The target is a dinitrogenase iron-molybdenum cofactor biosynthesis domain-containing protein from Prolixibacteraceae, possibly a single domain of it: MNITFALALNNNGIFEKKHFGDTDKFAIYTYENQELSFKEELKNTFKTMDEVQEHGSKKKGSAIISFLKEKGVSVLVSKQFGRNIKMVNQHFVPVIIAENDHNIAVEVLQKHMNWFKDELQNRKENYMLFHIKNGILKMHVKKD

The starting design is a 65-residue minibinder: MGEIYTFKSEEEFIDFLSDVAGEPAYVQEEGNRYTLIMQSGSRVFLEEIADNEYRLLKVIRRKRR

The two are predicted to dock like this:
């Protein structure tokens, strides 16, 4: 089973502290043959979209989601997703990660790969939210 | 009856749950009740009694097969 991950990074190559829409780029990793490996880096050309009004922020999130879907992304990894988490989890497995260094984060993601495989096999939408720090927790995203 | 835990933020609460589990776990939320369900089958039950304040209700420990 092949799984494509997008890691929301800043230009320094560490995870963006703000929500995924403010990231500079996405590092694309693909899990193949039991190995998670780098494939490409995608510039976030949507970062500068106007977020002043609520509709602008939803529009920016939707544009990024569509872009990543076209790249075959299944798992989106970020420090946080902001108010767009309910939109994100309809399309991707959302992962909040405590690790700042994306190279170390790749090792952590591979350690827990069976959890992402299971989630993708059991659901097609409304994915559970995963928190990775010392271990891995999964939980439902609250509907409002 | 149960011990009360107070955190500065939801992030501290999640950190606490991660430490308590010590293994992969699922967090189930129903209203103000939280159940931490470990891969081993162990369970920890908590109740949010105020913002960032949780009462430990029960702990069920099981050995992993």
């Amino acid at each position: 089973m092949n799984i494509t991950f997008a890691l929301a990074l800043n230009n320094n190559g560490i995870f963006e502290k703000k929500h995924f829409g403010d990231t500079d780029k996405f590092a694309i990793y693909t899990y193949e043959n039991q190995e998670l490996s780098f494939k490409e880096e995608l510039k976030n050309t949507f970062k500068t979209m106007d977020e002043v009004q609520e509709h602008g922020s939803k529009k920016k999130g939707s544009a990024i989601i569509s872009f990543l879907k076209e790249k075959g992304v299944s798992v989106l990894v970020s420090k946080q997703f902001g108010r767009n988490i309910k939109m994100v989890n309809q399309h991707f497995v959302p992962v909040i990660i405590a690790e700042n260094d994306h190279n170390i984060a790749v090792e952590v993601l591979q350690k827990h790969m069976n959890w992402f495989k299971d989630e993708l096999q059991n659901r097609k939408e409304n994915y559970m939210l995963f928190h990775i720090k010392n271990g891995i927790l999964k939980m439902h995203v609250k509907k409002d | 009856m149960g011990e009360i835990y107070t955190f500065k933020s939801e992030e501290e609460f999640i950190d606490f749950l991660s430490d308590v589990a010590g293994e992969p776990a699922y967090v189930q939320e129903e209203g103000n009740r939280y159940t931490l369900i470990m891969q081993s089958g162990s369970r920890v039950f908590l109740e949010e009694i105020a913002d960032n304040e949780y009462r430990l209700l029960k702990v069920i420990r099981r050995k992993r097969r």

The site comprises the target's strand residues H131, I132 and I136 through M139, the neighbouring loops, and the helical residues H112 and W115. The binder's second strand pairs with the backbone of target I136 and K138, while its first helix lies against H131 and the K133–G135 turn. All structures and outcomes here are computed predictions, not measurements. Mutated positions belong to the binder and their contact partners to the target. Each variant is compared with the reference, the best design so far.

The first variant changes L to Y at position 17, where the helical leucine only grazes target L137. Predicted binding is much weaker, and the starting design remains the reference. The model finds no reliable arrangement for the complex, so new contacts cannot be assigned. Tyrosine may be too bulky or polar for this space.

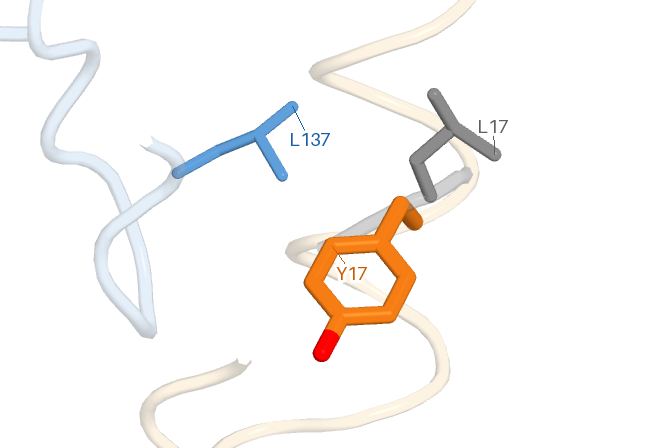
L to Y at position 17 beside target L137, with the old side chain gray, the new one orange and target residues blue. Throughout, dashed lines are the polar contacts of just the one model drawn; the text goes by what most predictions agree on, which may be fewer bonds.

The next variant combines S to F at position 18, Y to W at position 26 and E to Q at position 29. S18 hydrogen-bonds to the backbone of G135, Y26 contacts M128 and K138 through H140, and E29 forms a salt bridge with K142. The modelled interface improves, and this variant becomes the reference. F18 spreads across H131, I132, K133 and G135 through L137, W26 rests on W115 and K138, and Q29 has no lasting partner. Binder I14 and L17 now pack against L137, while D19 loses a hydrogen bond to N134. Burial of the phenyl ring plausibly outweighs the lost polar contacts, but this variant cannot separate the mutations.

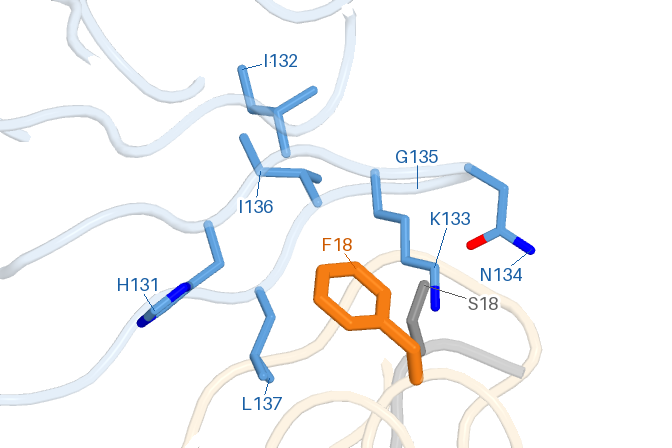
S to F at position 18, with target H131 through L137.

Three helix mutations follow together: D to L at position 15, L to I at position 17 and F to H at position 18. They replace a salt bridge to K133, a contact with L137 and the ring lying over H131 through L137. The combination is predicted to destabilize the complex severely and is dropped. No dependable binding geometry emerges. Charge removal, β-branching in a helix and a more polar ring could each contribute.

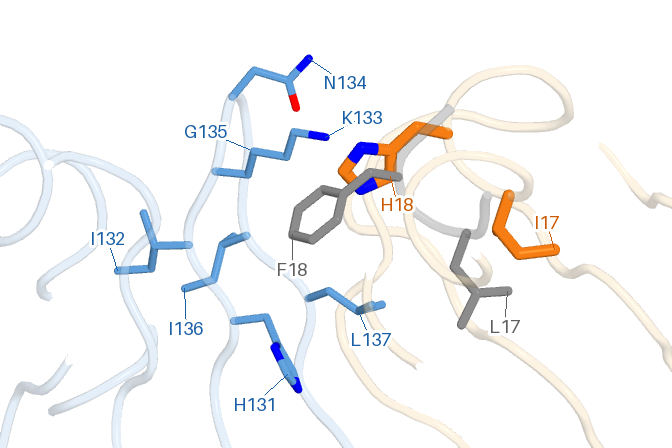
F to H at position 18 and L to I at position 17, overlaid on the earlier design's pose, with target H131 through L137.

At position 14, isoleucine lies against H131, L137 and M139. With I to Q here, the modelled interface deteriorates sharply, so isoleucine stays. The binder's placement becomes uncertain. Glutamine probably puts an amide on a largely nonpolar patch that cannot satisfy its hydrogen bonds.

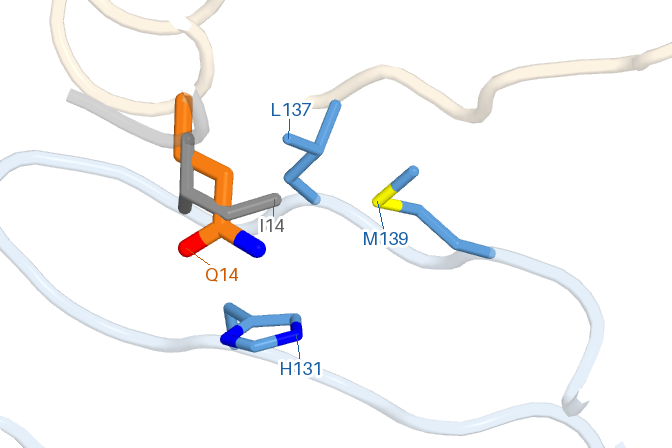
I to Q at position 14, with target H131, L137 and M139.

Another variant pairs I to V at position 14, facing the same patch, with G to S at position 2, a loop position without a persistent target contact. Predicted binding is stronger, and both mutations enter the reference. S2 remains unengaged, V14 packs only against H131, and binder V27 loses contact with L137. Valine preserves the nonpolar character, but these contacts do not explain the gain, and neither mutation can be credited alone.

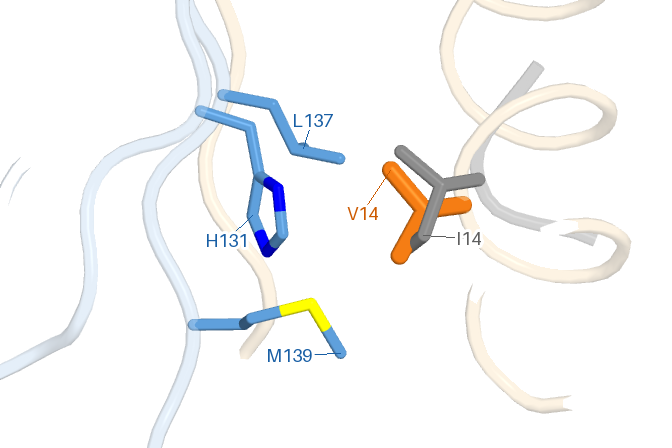
I to V at position 14, with target H131, L137 and M139.

In the pairing strand, V27 makes backbone hydrogen bonds with K138 and leans on M139. V to L at position 27 is predicted to stabilize the complex and is carried forward. Leucine keeps both interactions, and binder W26 picks up M128. A larger aliphatic side chain may fit more snugly against the methionine.

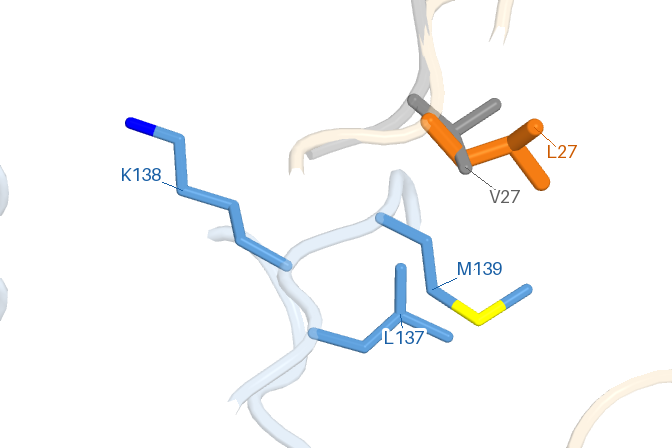
V to L at position 27, with target L137, K138 and M139.

Further along that strand, Q to H at position 29 replaces a residue that just brushes H140. Predicted binding is essentially unchanged, and the reference keeps glutamine. Histidine finds no regular partner, suggesting that this position is peripheral.

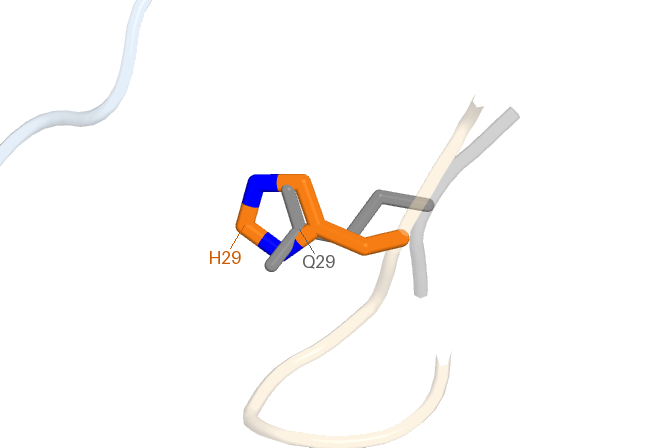
Q to H at position 29, with no target residue close enough to be drawn.

A to F at position 25 alters a residue whose backbone hydrogen-bonds to I136 and K138. The modelled interface deteriorates greatly, and alanine is retained. The strand pairing survives and F25 reaches L137, but binder L17 loses its own contact with L137. The ring probably crowds the space between the binder's helix and the target, so an added hydrophobic contact need not be a net gain.

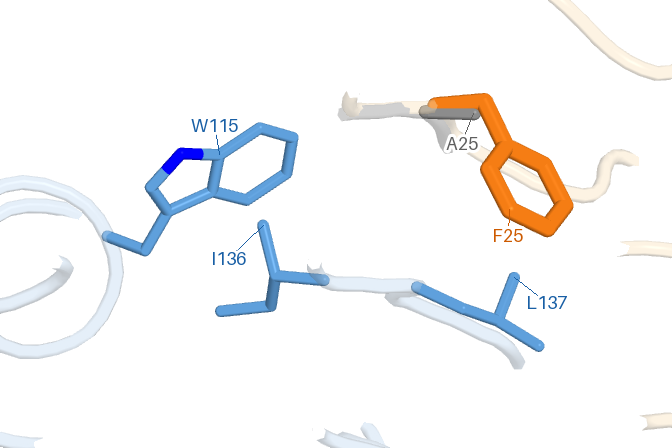
A to F at position 25, with target W115, I136 and L137.

The next mutations are E to H at position 10 and V to R at position 14. E10 lightly touches M139, and V14 sits against H131. Together they make predicted binding far weaker and are discarded. H10 has no consistent contact, while R14 reaches H131 and M139. A charge on this largely nonpolar patch is the likelier cause, in keeping with the glutamine result, although H10 may contribute.

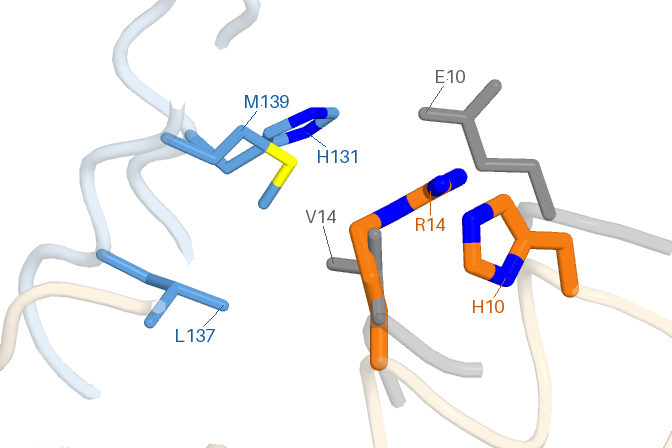
V to R at position 14 and E to H at position 10, with target H131, L137 and M139.

In the loop before the pairing strand, P24 nestles against W115 and I136. P to D at position 24 is predicted to stabilize the complex, giving a new reference. Aspartate keeps both neighbours and adds a hydrogen bond to the backbone of I136, while binder W26 loses M128. The new bond may secure the end of the paired strands.

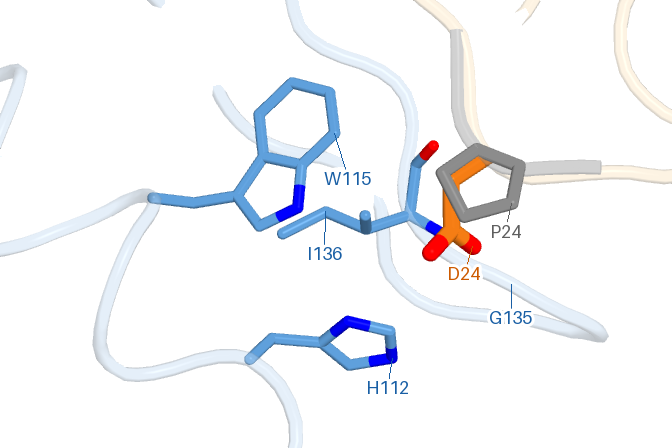
P to D at position 24, with target H112, W115, G135 and I136.

Three positions then return to their starting residues: V to I at position 14, W to Y at position 26 and Q to E at position 29. In the reference, V14 contacts H131 and M139, W26 contacts K138, and Q29 skims H140. The modelled interface holds about level, and the reference stands. I14 adds L137, Y26 adds M128, and E29 still only skims H140. Unless opposing effects cancel, either residue serves at each position, which points toward F18 as the source of the earlier three-mutation gain.

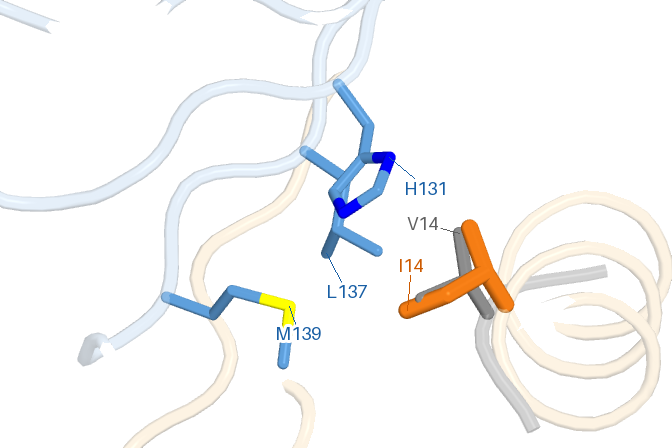
V to I at position 14, with target H131, L137 and M139.

D to T at position 24 replaces the aspartate that contacts W115 and hydrogen-bonds to I136. Predicted binding is much weaker, so D24 stays. Threonine touches both residues but lacks the hydrogen bond. Proline lacked it too, so the size of the loss may also reflect a poor fit of the branched side chain in this loop.

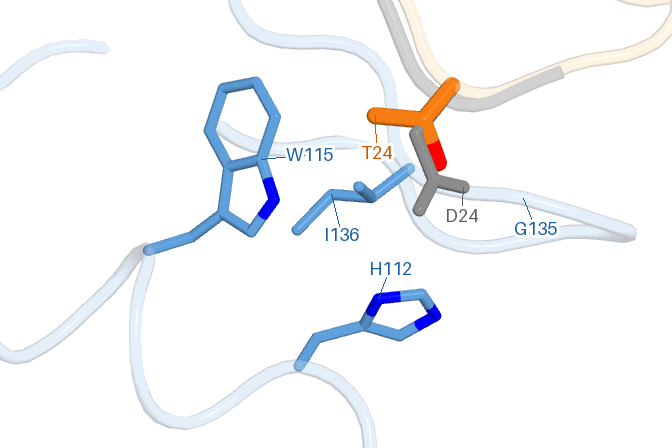
D to T at position 24, with target H112, W115, G135 and I136.

The same loop next receives E to A at position 23 and D to E at position 24. E23 has only marginal contact with I136, whereas D24 hydrogen-bonds to it. The pair is predicted to destabilize the complex and is not kept. A23 gains a backbone hydrogen bond with I136, but E24 loses aspartate's bond while still packing against W115 and I136. Side-chain length may matter more than charge here, though the two mutations are not separated.

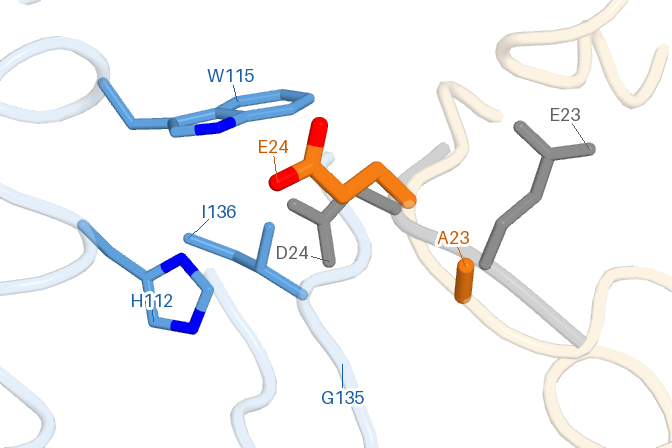
D to E at position 24 and E to A at position 23, with target H112, W115, G135 and I136.

L to I at position 27 exchanges the leucine that pairs with K138 and rests on M139. Predicted binding hardly moves, and leucine remains. Isoleucine preserves both interactions, and binder W26 gains W115. Since the isomers perform alike and leucine improves on valine, size appears more important than branching.

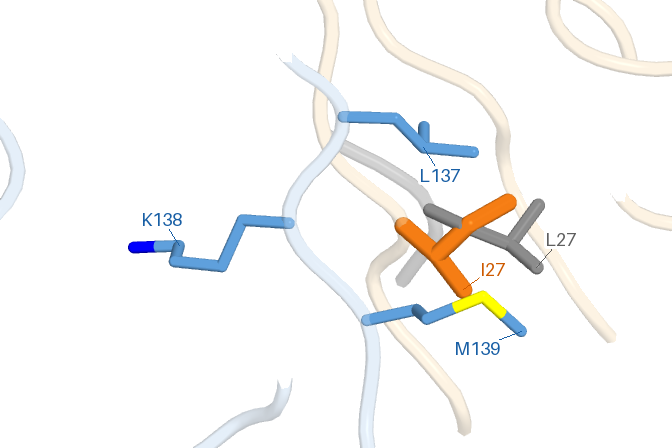
L to I at position 27, with target L137, K138 and M139.

E10 lies at the fringe of M139 and K142. With E to R at position 10, the modelled interface neither improves nor deteriorates appreciably, and the mutation is left out. Arginine hydrogen-bonds to the backbone of H140 and packs against K142, but brings a positive charge near that lysine. Repulsion may offset the new contacts.

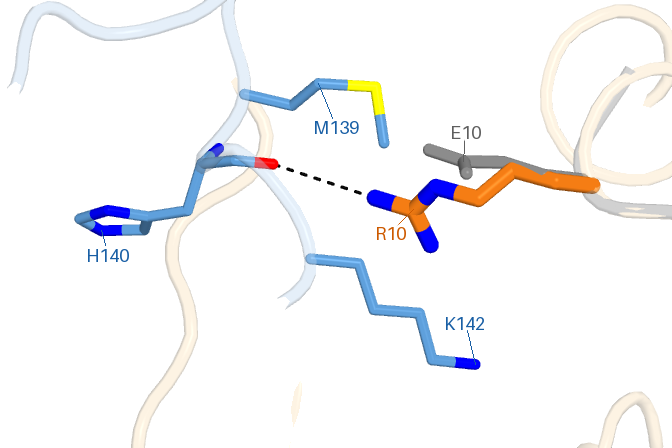
E to R at position 10, with target M139, H140 and K142.

F to S at position 18 removes the ring covering the H131–L137 stretch. Predicted binding is weaker, and phenylalanine is kept. Serine makes only glancing contacts, and binder L17 loses L137, although binder E10 now packs against K142 and D19 forms a salt bridge with K133. This single mutation isolates the contribution of F18, most likely the surface it buries.

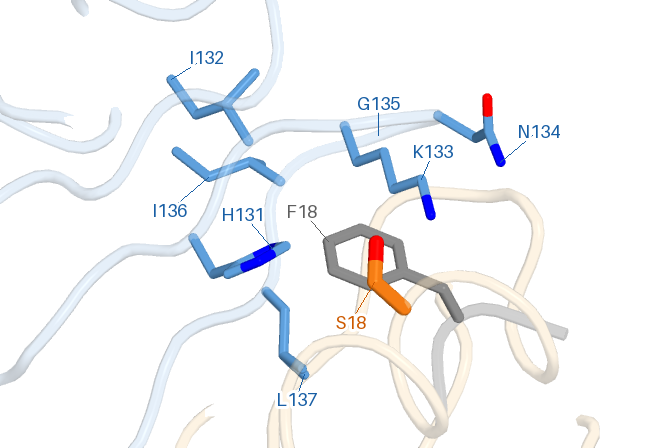
F to S at position 18, with target H131 through L137.

The best design overall is the reference established by P to D at position 24: MSEIYTFKSEEEFVDFLFDVAGEDAWLQQEGNRYTLIMQSGSRVFLEEIADNEYRLLKVIRRKRR

It differs from the start by S2, V14, F18, D24, W26, L27 and Q29. Its interface is modelled with confidence, and its predicted binding is much stronger than the starting design's.

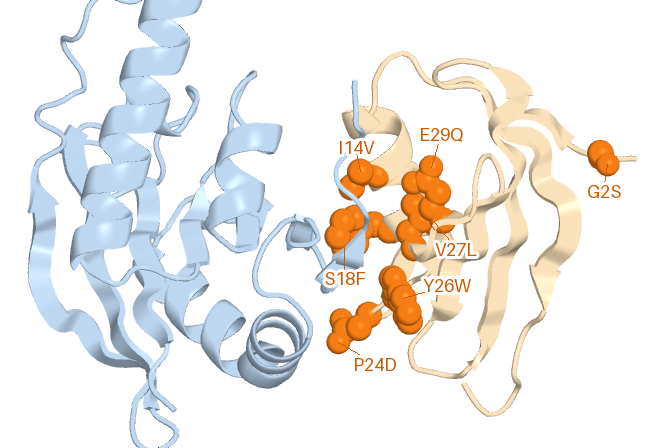
The final complex, with the target pale blue, the binder pale orange and side chains that differ from the start as orange spheres.

Against this target, the predictions favor a binder strand that pairs through positions 25 and 27 with the backbone of target I136 and K138, beside a helix presenting a nonpolar face. They favor phenylalanine at 18 over the target's turn, valine or isoleucine at 14 against H131 and M139, leucine at 17 against L137, and leucine or isoleucine at 27 against M139. Position 25 is best left small, and position 24 prefers aspartate, which hydrogen-bonds to the I136 backbone. Tryptophan or tyrosine appears to serve at 26, while 10 and 29 seem tolerant. Polar contacts complete the modelled interface, from binder D15 to target K133 and from binder E48 and Y54 to target K142, though their value is not tested in isolation. The predictions disfavor polar or charged residues at 14, bulky rings at 17 or 25, serine at 18, and threonine or probably glutamate at 24.